# Sequence changes at the interface between an antibody Fv and head-tail adaptor protein

Target, head-tail adaptor protein: MIISRLNNRITFFSLAPSVNDDGVPIENVRTDEYSCWAEIAKSTNKEFKEVTKETTDFYIRYRQNKLVDQIWKIDFDGRIYEIVQVEEDFLNHDLTKIKGVLVK

Starting binder, heavy chain (H:) then light chain (L:), each numbered sequentially: VH: EVQLVESGGGVVQPGRSLRLSCAASGFTFSDYMMHWVRQAPGKGPEWVAVIGSNGGNSHSADSVKGRFTISRDNSFNTLYLQMNSLGPEDTAVYYCAREDYDETLRDSGLRLGFWGQGTLVTVSS VL: QSVLTQPPSVSGAPGQRVTISCTGSSSVNLADNYVHWYQQLPGRAPKLLIFDNNKRPSGVPDRFSGSKSGTSASLAITGLQTEDEAYYYCQSVEYNIDVAVFGGGTKVTVL

This is the structural model for those sequences.
């Protein structure tokens, strides 16, 4: 049985600092950069003896012309993730793997 | 045998609403992303909307955004399209289509392997 | 206006070869995305004819073939038959929003 793994919709976005007319910082400005279908899986950080930080893996279609910028954030149904790693599949052009940490 | 049967089309006046249904059989409906695609007379197909297999995620074309809502009921193997604020530009045959997958590739390629017969929506005064 | 460009029509005599081109745009890069082809007989729904650039579903004759080079894709019909008279559409992905897009279609006429 073949089941679609890219079954969730996510949005990559950036934040830029903003100020009011008096130069006082206000809320950052969000710009939506790219939306796509993704496979989402929880993961643990196996690089350490103790798992202290829960991470989420996102798998999206590889795109030679649309590489993910690691400074972007991910919005999945209002949950906001900071990108901590991007693994592009330059060899096989299969899926791009993105590791994110939930920041709310 | 995979079957997709659309219904709910008809002739309506501008500004009115319609709800389309697509009855699915011959496959496990809840395993598949589903699409609505429309085709205006004499034109090529135009993708309208897609919904994830569990119904929790969807996306619509800019041309129908805010007016059309795709939904599904996996317990009744049925796909829906709620169409509000219809205009003459929405006149088309509306098809439901099943997205097919290849086990050797992780992405779907957005391949629409099975289409229903379509249901005609005509918006005229 | 279609994001994928196809010739509006092509024609050939029975037994001849015809080809249909499909060219991407700035928003649809065919080099990075699969191309699928659909056949639409008069009064019928589109039917998947070629998928993943060059693969045939079960039941599609081997006289239909697809190819892709760079930003262009092609459908070839060899040994043209009268029942091949139909509209043919290419389809790919608009990668900025990861959704399906179609060409405007090519009418194949058998002389």

The structures here are computed, not measured, and so is every effect on binding, which is judged from how a structure prediction model rated the modelled interface.

## 1. H:D31→W, H:S53→Y, H:Y101→N, L:N33→Q

Four replacements are made in four loops. H:D31 (CDR-H1) rests against target residue I3. H:S53 (CDR-H2) hydrogen-bonds to target N7 through both its side chain and its backbone. H:Y101 (CDR-H3) covers target I2, I3 and S4, while L:N33 (CDR-L1) only grazes target R63.

Carrying these four replacements, the binder is predicted to attach to the target less firmly, and the running best stays as it is. The model settles on no reliable placement for the variant, so its new contacts cannot be read. Two bulky aromatics arrive and one leaves, which may disturb the fit, but the four effects cannot be separated.

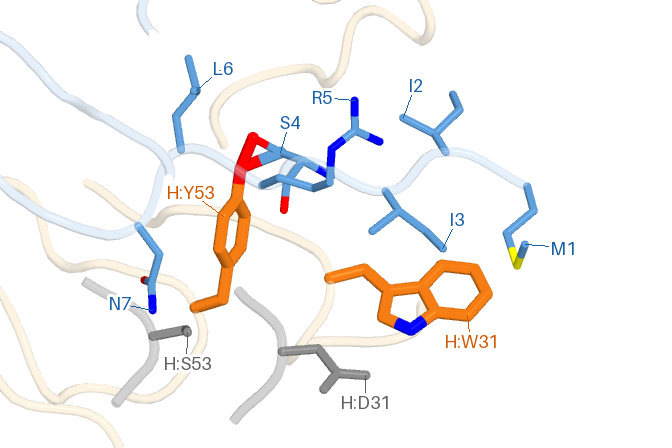
H:D31→W and H:S53→Y near target residues M1 to N7, with the old side chains in gray, the new ones in orange and the target's residues in blue. Only one of the repeated predictions is pictured each time, with dashes for its possible hydrogen bonds; a bond that most other predictions lack is treated as absent in the text.

## 2. L:N96→D

L:N96 sits in CDR-L3, at the fringe of target Y34, S35 and K66. The replacement exchanges a neutral amide for a negatively charged acid of similar size.

For the binder in complex with the target, the L:N96→D variant is predicted to be a roughly affinity-neutral change, and it is not carried forward. The new aspartate forms a salt bridge with target K66, as opposite charges allow. That added contact brings no clear predicted gain.

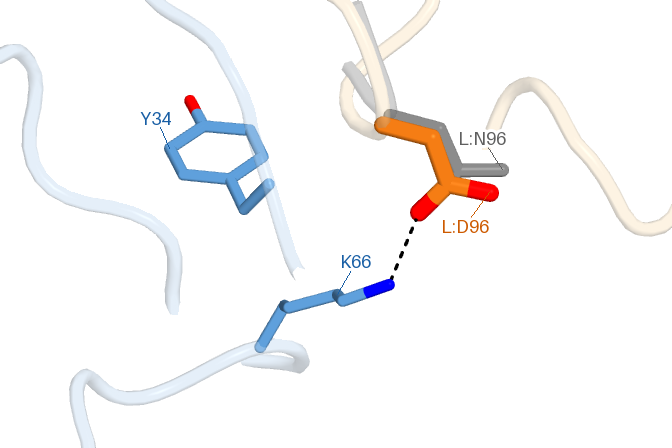
L:N96→D beside target residues Y34 and K66.

## 3. H:D31→L, H:M33→Y, H:H59→D, L:D98→W

H:D31 again lies against target I3. H:M33 (CDR-H1) touches target L6 and W37, and H:H59 (CDR-H2) touches target R9. L:D98 (CDR-L3) forms salt bridges with target R61 and R63, hydrogen-bonds to the backbone of W37 and lies against C36.

Where these four replacements are made, this binder's predicted affinity slips, and the running best is kept. Again the modelled placement is too uncertain to list new contacts. Tryptophan at L:98 cannot form the salt bridges that aspartate makes, a likely contributor, though the other three changes may matter as well.

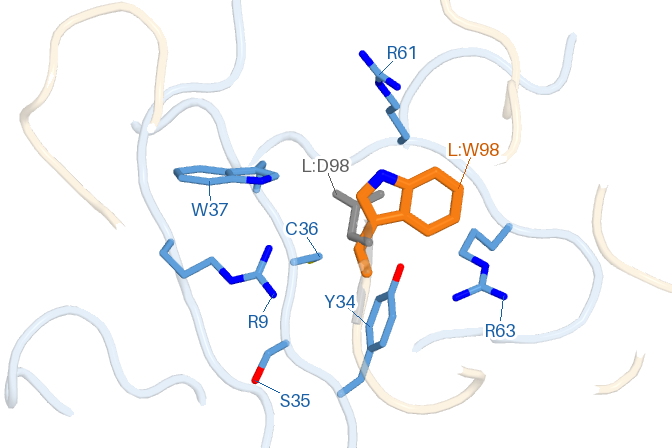
L:D98→W among target residues R9, Y34, S35, C36, W37, R61 and R63.

## 4. H:D31→N, H:G52→E, H:S58→P, L:D98→Q

H:D31 and L:D98 have the contacts already described. In CDR-H2, H:G52 lightly meets target N7 and W37, and H:S58 just reaches W37.

With these replacements, the binder is predicted to hold the target less firmly, so the running best does not change. No dependable pose emerges for this variant either. Glutamine at L:98 is polar but uncharged, so it too gives up the salt bridges to target arginines. That fits the drop without proving its cause.

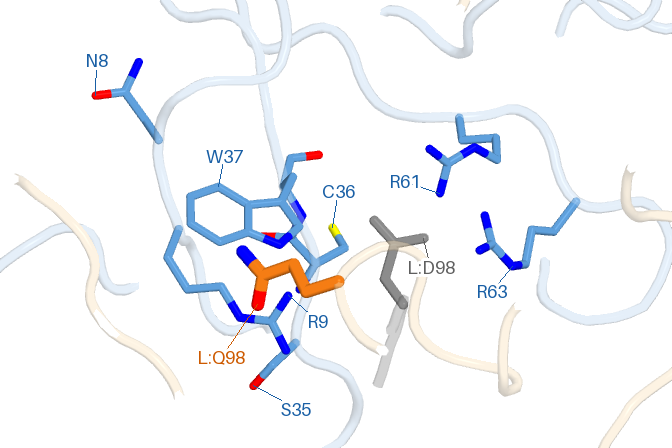
L:D98→Q, with the variant laid onto the earlier design's pose, near target residues N8, R9, S35, C36, W37, R61 and R63.

## 5. H:G109→Y

H:G109 lies in CDR-H3 and, having no side chain, makes only marginal contact with target R61. The replacement puts a large aromatic residue there.

For the binder in complex with the target, the H:G109→Y variant is predicted to be an affinity-enhancing change, and it becomes the running best. H:Y109 now lies against target R61. Elsewhere, H:M33 gains I3 and the side chain of H:S53 bonds to the backbone of S4, while H:Y101 shifts from I2 and S4 towards M1, and H:N57 loses its hydrogen bond to N8. The added aromatic surface beside an arginine is the likely source of the gain.

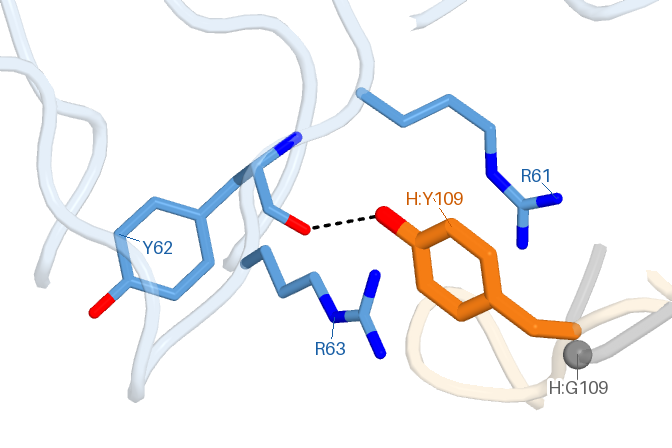
H:G109→Y near target residues R61, Y62 and R63, with the old binder laid onto the new pose.

## 6. H:G52→P, L:D32→N

H:G52 (CDR-H2) still only skims target N7 and W37. L:D32 (CDR-L1) touches target N65 and hydrogen-bonds to it through its backbone.

Where both replacements are made, this binder's predicted affinity climbs, and the pair is carried forward in a new running best. H:P52 makes firm contact with target N7 and W37. L:N32 keeps touching N65 but loses the backbone bond. H:H59 gains W37, whereas H:M33 gives up L6 and H:N57 gives up W37. Proline's nonpolar surface plausibly suits the tryptophan, but the two replacements are not tested apart.

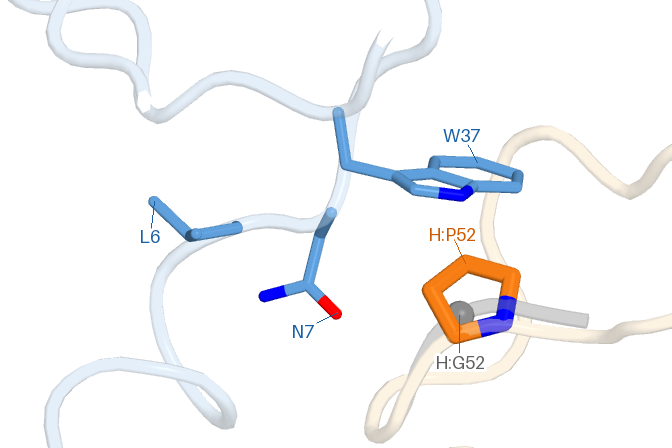
H:G52→P beside target residues L6, N7 and W37.

## 7. H:Y109→G

This replacement takes H:109 back to its original glycine within the running best. There, H:Y109 covers target R61 and R63, and its side chain hydrogen-bonds to the backbone of Y62.

Carrying H:Y109→G, the binder is predicted to attach to the target far less firmly, and the running best stands. H:G109 merely brushes R63. H:E99 gains a salt bridge with R61 and H:L105 reaches I2 and I3, but H:R106 loses its salt bridge with D94. As the only change, this isolates the tyrosine's value: glycine offers neither its surface nor its hydrogen bond.

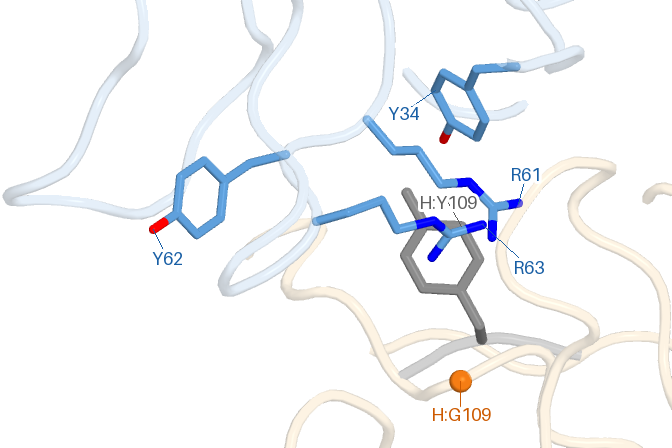
H:Y109→G near target residues Y34, R61, Y62 and R63.

## 8. H:S58→A, H:R106→Y, L:N33→R, L:Y95→F

H:S58 just reaches target W37. H:R106 (CDR-H3) forms a salt bridge with target D94 and a backbone hydrogen bond to R61. L:N33 hydrogen-bonds to target R63. L:Y95 (CDR-L3) covers R63 and K66, bonds to the backbone of N65 through its side chain, and bonds to R63 through its own backbone.

For the binder in complex with the target, this four-part variant is predicted to be a strongly affinity-reducing change, and it is set aside. H:Y106 touches H93 instead of D94, L:F95 keeps only R63, and H:A58 and L:R33 have no lasting contact. L:D98 also loses Y34. The lost salt bridge and hydrogen bonds fit the large drop, but its shares cannot be assigned.

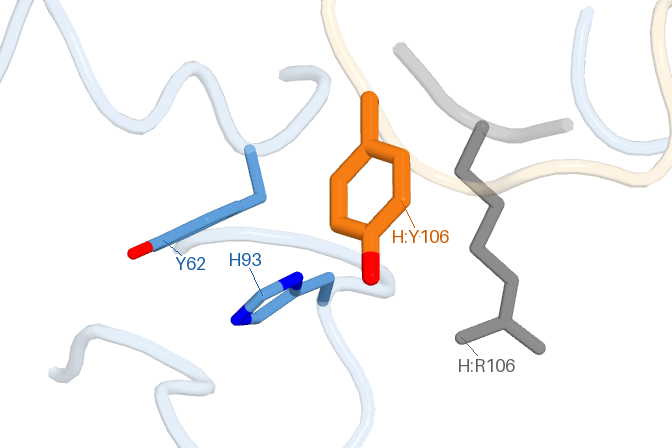
H:R106→Y near target residues Y62 and H93, with the old binder laid onto the new pose.

## 9. H:D107→L, L:N53→D

H:D107 (CDR-H3) touches target H93 and hydrogen-bonds to it through its side chain. L:N53 (CDR-L2) has no steady contact with the target.

Where these two replacements are made, this binder's predicted affinity slips, leaving the running best in place. H:L107 makes only slight contact with target Y62, Q64 and H93, and L:D53 remains clear of the target. Leucine's side chain cannot hydrogen-bond, which may explain the loss.

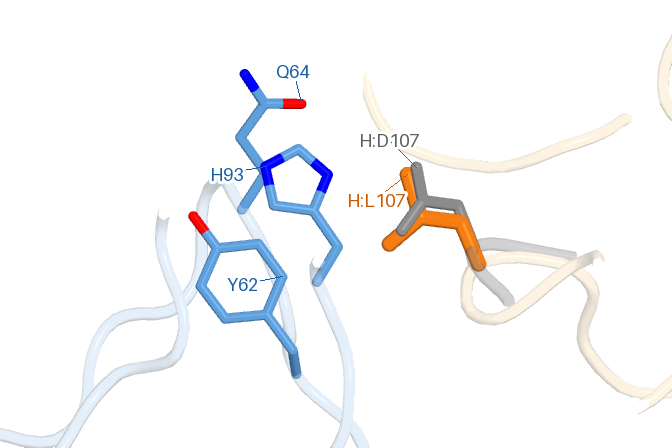
H:D107→L near target residues Y62, Q64 and H93.

## 10. H:D107→L

Here the same H:107 replacement is made alone, again removing an acid that touches and hydrogen-bonds to target H93.

Carrying H:D107→L, the binder is predicted to attach to the target less firmly, and the running best is retained. H:L107 lies against Y62 and H93, so some contact survives without the hydrogen bond. In this background, then, the leucine is enough by itself to lower the prediction.

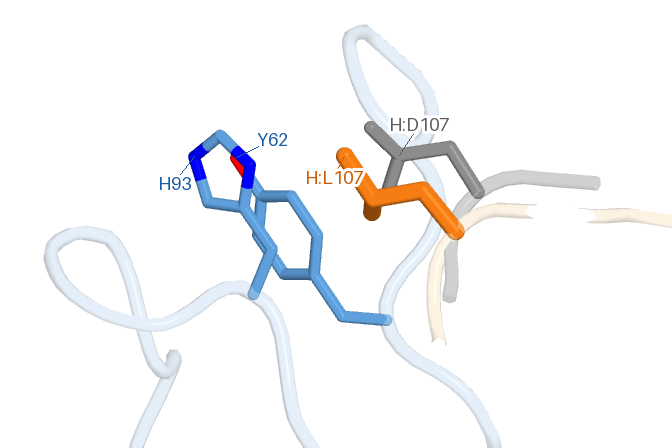
H:D107→L beside target residues Y62 and H93.

## 11. H:D31→A, H:Y101→N, H:D107→A, L:Y34→L

In the running best, H:D31 touches target M1, and H:Y101 spans M1, I2, I3 and R61. H:D107 bonds to H93, and L:Y34 (CDR-L1) only skims Q64.

For the binder in complex with the target, this combination is predicted to be an affinity-reducing change, and none of it is carried forward. H:A31 touches I3 and forms a backbone-to-backbone hydrogen bond with S4. H:N101 keeps only I2, bonding to its backbone. H:A107 moves to L95, and L:L34 loses the target. Asparagine's smaller, polar side chain covers less of the nonpolar M1–I3 stretch, one plausible reason among several.

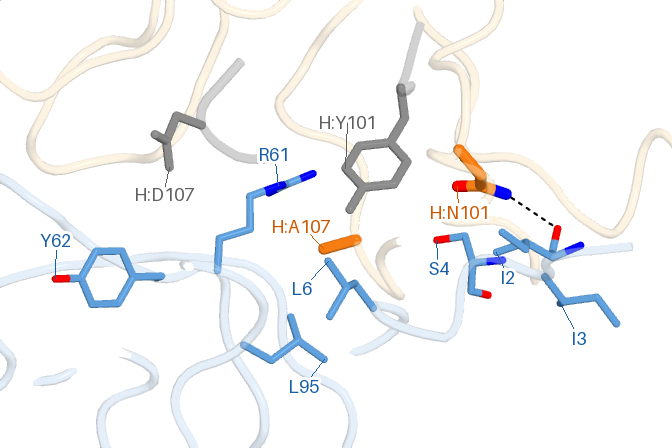
H:Y101→N and H:D107→A near target residues I2, I3, S4, L6, R61, Y62 and L95.

## 12. L:N53→D

L:N53 in CDR-L2 has no steady target contact, and this replacement tests its exchange for aspartate alone.

Where L:N53→D is made, this binder's predicted affinity is more or less preserved, and the running best is unchanged. L:D53 does not settle against the target either, which fits the lack of effect.

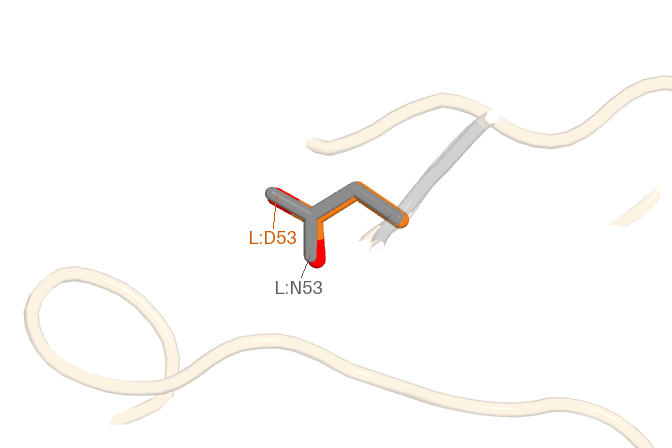
L:N53→D, with no target residue close enough to be drawn.

## 13. H:Y101→D, H:R106→F, H:Y109→H, L:Y95→T

All four positions hold contacts in the running best: H:Y101 on target M1, I2, I3 and R61; H:R106 with D94 and R61; H:Y109 on R61, Y62 and R63; and L:Y95 on R63, N65 and K66.

With all four replaced, the binder is predicted to bind the target less firmly, and the running best stays. H:D101 keeps only M1, H:F106 moves to Y62, Q64 and H93, and both H:H109 and L:T95 make only faint contact. New salt bridges from H:D102 to R61 and from H:D107 to R63 do not make up the difference. The loss of tyrosine surface at three positions is a reasonable explanation, with no single change identified.

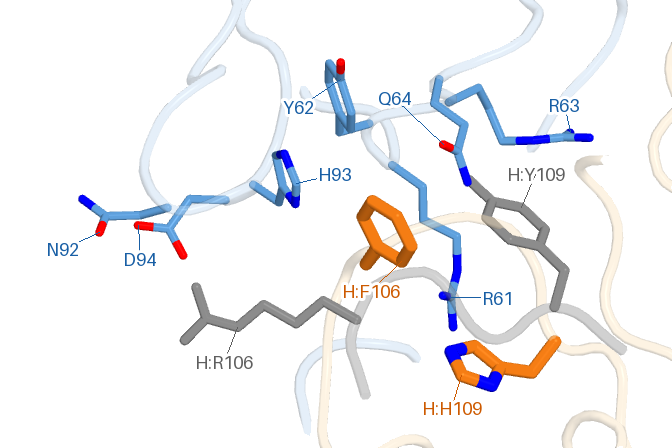
H:R106→F and H:Y109→H near target residues R61, Y62, R63, Q64, N92, H93 and D94.

## 14. H:Y32→F, H:R106→G

H:Y32 (CDR-H1) lies against target M1. H:R106 has its salt bridge with D94 and its backbone bond to R61.

For the binder in complex with the target, this pair is predicted to be a nearly affinity-neutral change, and it is not adopted. H:F32 grazes M1, and H:G106 forms a backbone-to-backbone hydrogen bond with H93. H:L105 gains I2, I3 and a backbone bond to R61. These gains may offset the lost salt bridge.

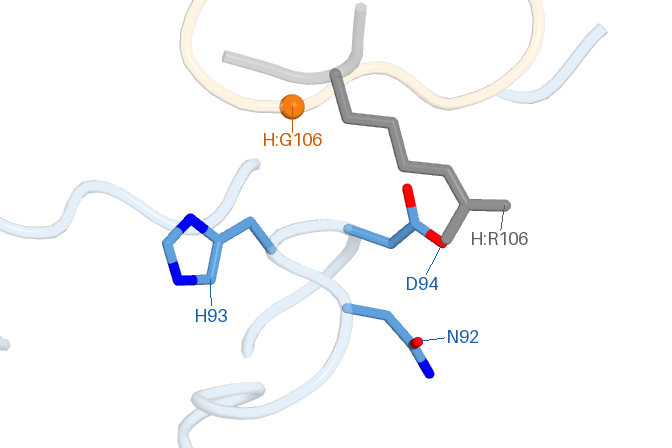
H:R106→G near target residues N92, H93 and D94.

## 15. H:D107→L, H:R111→L, L:N53→D, L:Y95→D

H:D107 bonds to target H93, and L:Y95 touches R63 and K66 and bonds to N65. H:R111 (CDR-H3) and L:N53 have no steady target contact.

Where these four replacements are made, this binder's predicted affinity climbs, and all four enter a new running best. H:L107 lies against Y62 and H93, while L:D95 has only light contact with Y34, R63 and K66. H:L105 and L:E94 gain backbone hydrogen bonds to R61 and R63 respectively, and L:I97 reaches S35 but loses its backbone bond to R9. The contacts do not fully explain the gain. H:D107→L alone lowers the prediction and L:N53→D alone leaves it level, so the benefit depends on H:R111→L, L:Y95→D or the combination.

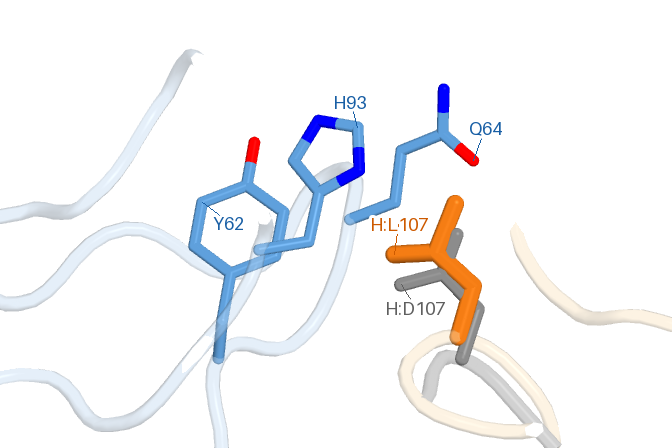
H:D107→L near target residues Y62, Q64 and H93.

## 16. H:Y109→E

In the updated running best, H:Y109 covers target R61, Y62 and R63, and its side chain hydrogen-bonds to the backbones of R61 and Y62. The replacement puts an acid beside two arginines.

Carrying H:Y109→E, the binder is predicted to attach to the target much less firmly, and the running best holds. H:E109 scarcely meets R61 and R63. H:E99 gains a salt bridge with R61, but H:Y101 loses its contact there and H:L105 its backbone bond. Opposite charge evidently does not replace the tyrosine's aromatic surface and hydrogen bonds in the model.

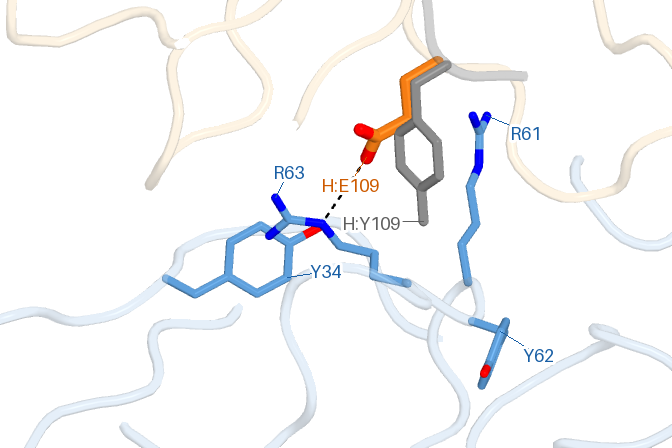
H:Y109→E near target residues Y34, R61, Y62 and R63.

## The overall best

The overall best is the variant from section 15, predicted to bind far better than the starting design. It carries H:G52→P, H:D107→L, H:G109→Y, H:R111→L, L:D32→N, L:N53→D and L:Y95→D.

Final binder, heavy chain then light chain: VH: EVQLVESGGGVVQPGRSLRLSCAASGFTFSDYMMHWVRQAPGKGPEWVAVIPSNGGNSHSADSVKGRFTISRDNSFNTLYLQMNSLGPEDTAVYYCAREDYDETLRLSYLLLGFWGQGTLVTVSS VL: QSVLTQPPSVSGAPGQRVTISCTGSSSVNLANNYVHWYQQLPGRAPKLLIFDDNKRPSGVPDRFSGSKSGTSASLAITGLQTEDEAYYYCQSVEDNIDVAVFGGGTKVTVL

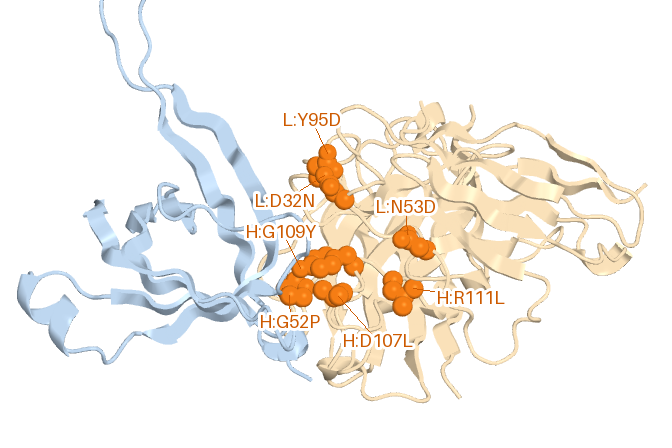
The whole final complex, with the target in pale blue, the binder in pale orange and the side chains that differ from the start as orange spheres.

## What this target wants from a binder

The clearest preference is for tyrosine at H:109, against target R61, Y62 and R63. Glycine and glutamate each lower the prediction sharply when tested alone, and histidine appears only in a weaker combination.

Around target M1–I3 and W37, the predictions favor nonpolar and aromatic contact: H:M33, H:P52 and H:Y101. Asparagine or aspartate at H:101 occurs only in weaker variants, always alongside other changes. Proline at H:52 arrives in a favorable pair, so its own share is unknown.

At L:98, the predictions favor keeping aspartate, which pairs with target arginines. Tryptophan and glutamine both appear in weaker groups, though neither is tested alone. Nearby, L:D95 belongs to the best design, but its separate effect is untested.

H:106 seems tolerant: glycine, paired with H:Y32→F, roughly holds the prediction, while tyrosine and phenylalanine appear only in weaker mixtures. H:107 depends on context, since leucine hurts alone yet sits in the best design.

The predictions therefore advise against giving up H:Y109, against trusting charge alone to replace aromatic contact, and against changing several contact residues at once when the aim is to learn which one matters.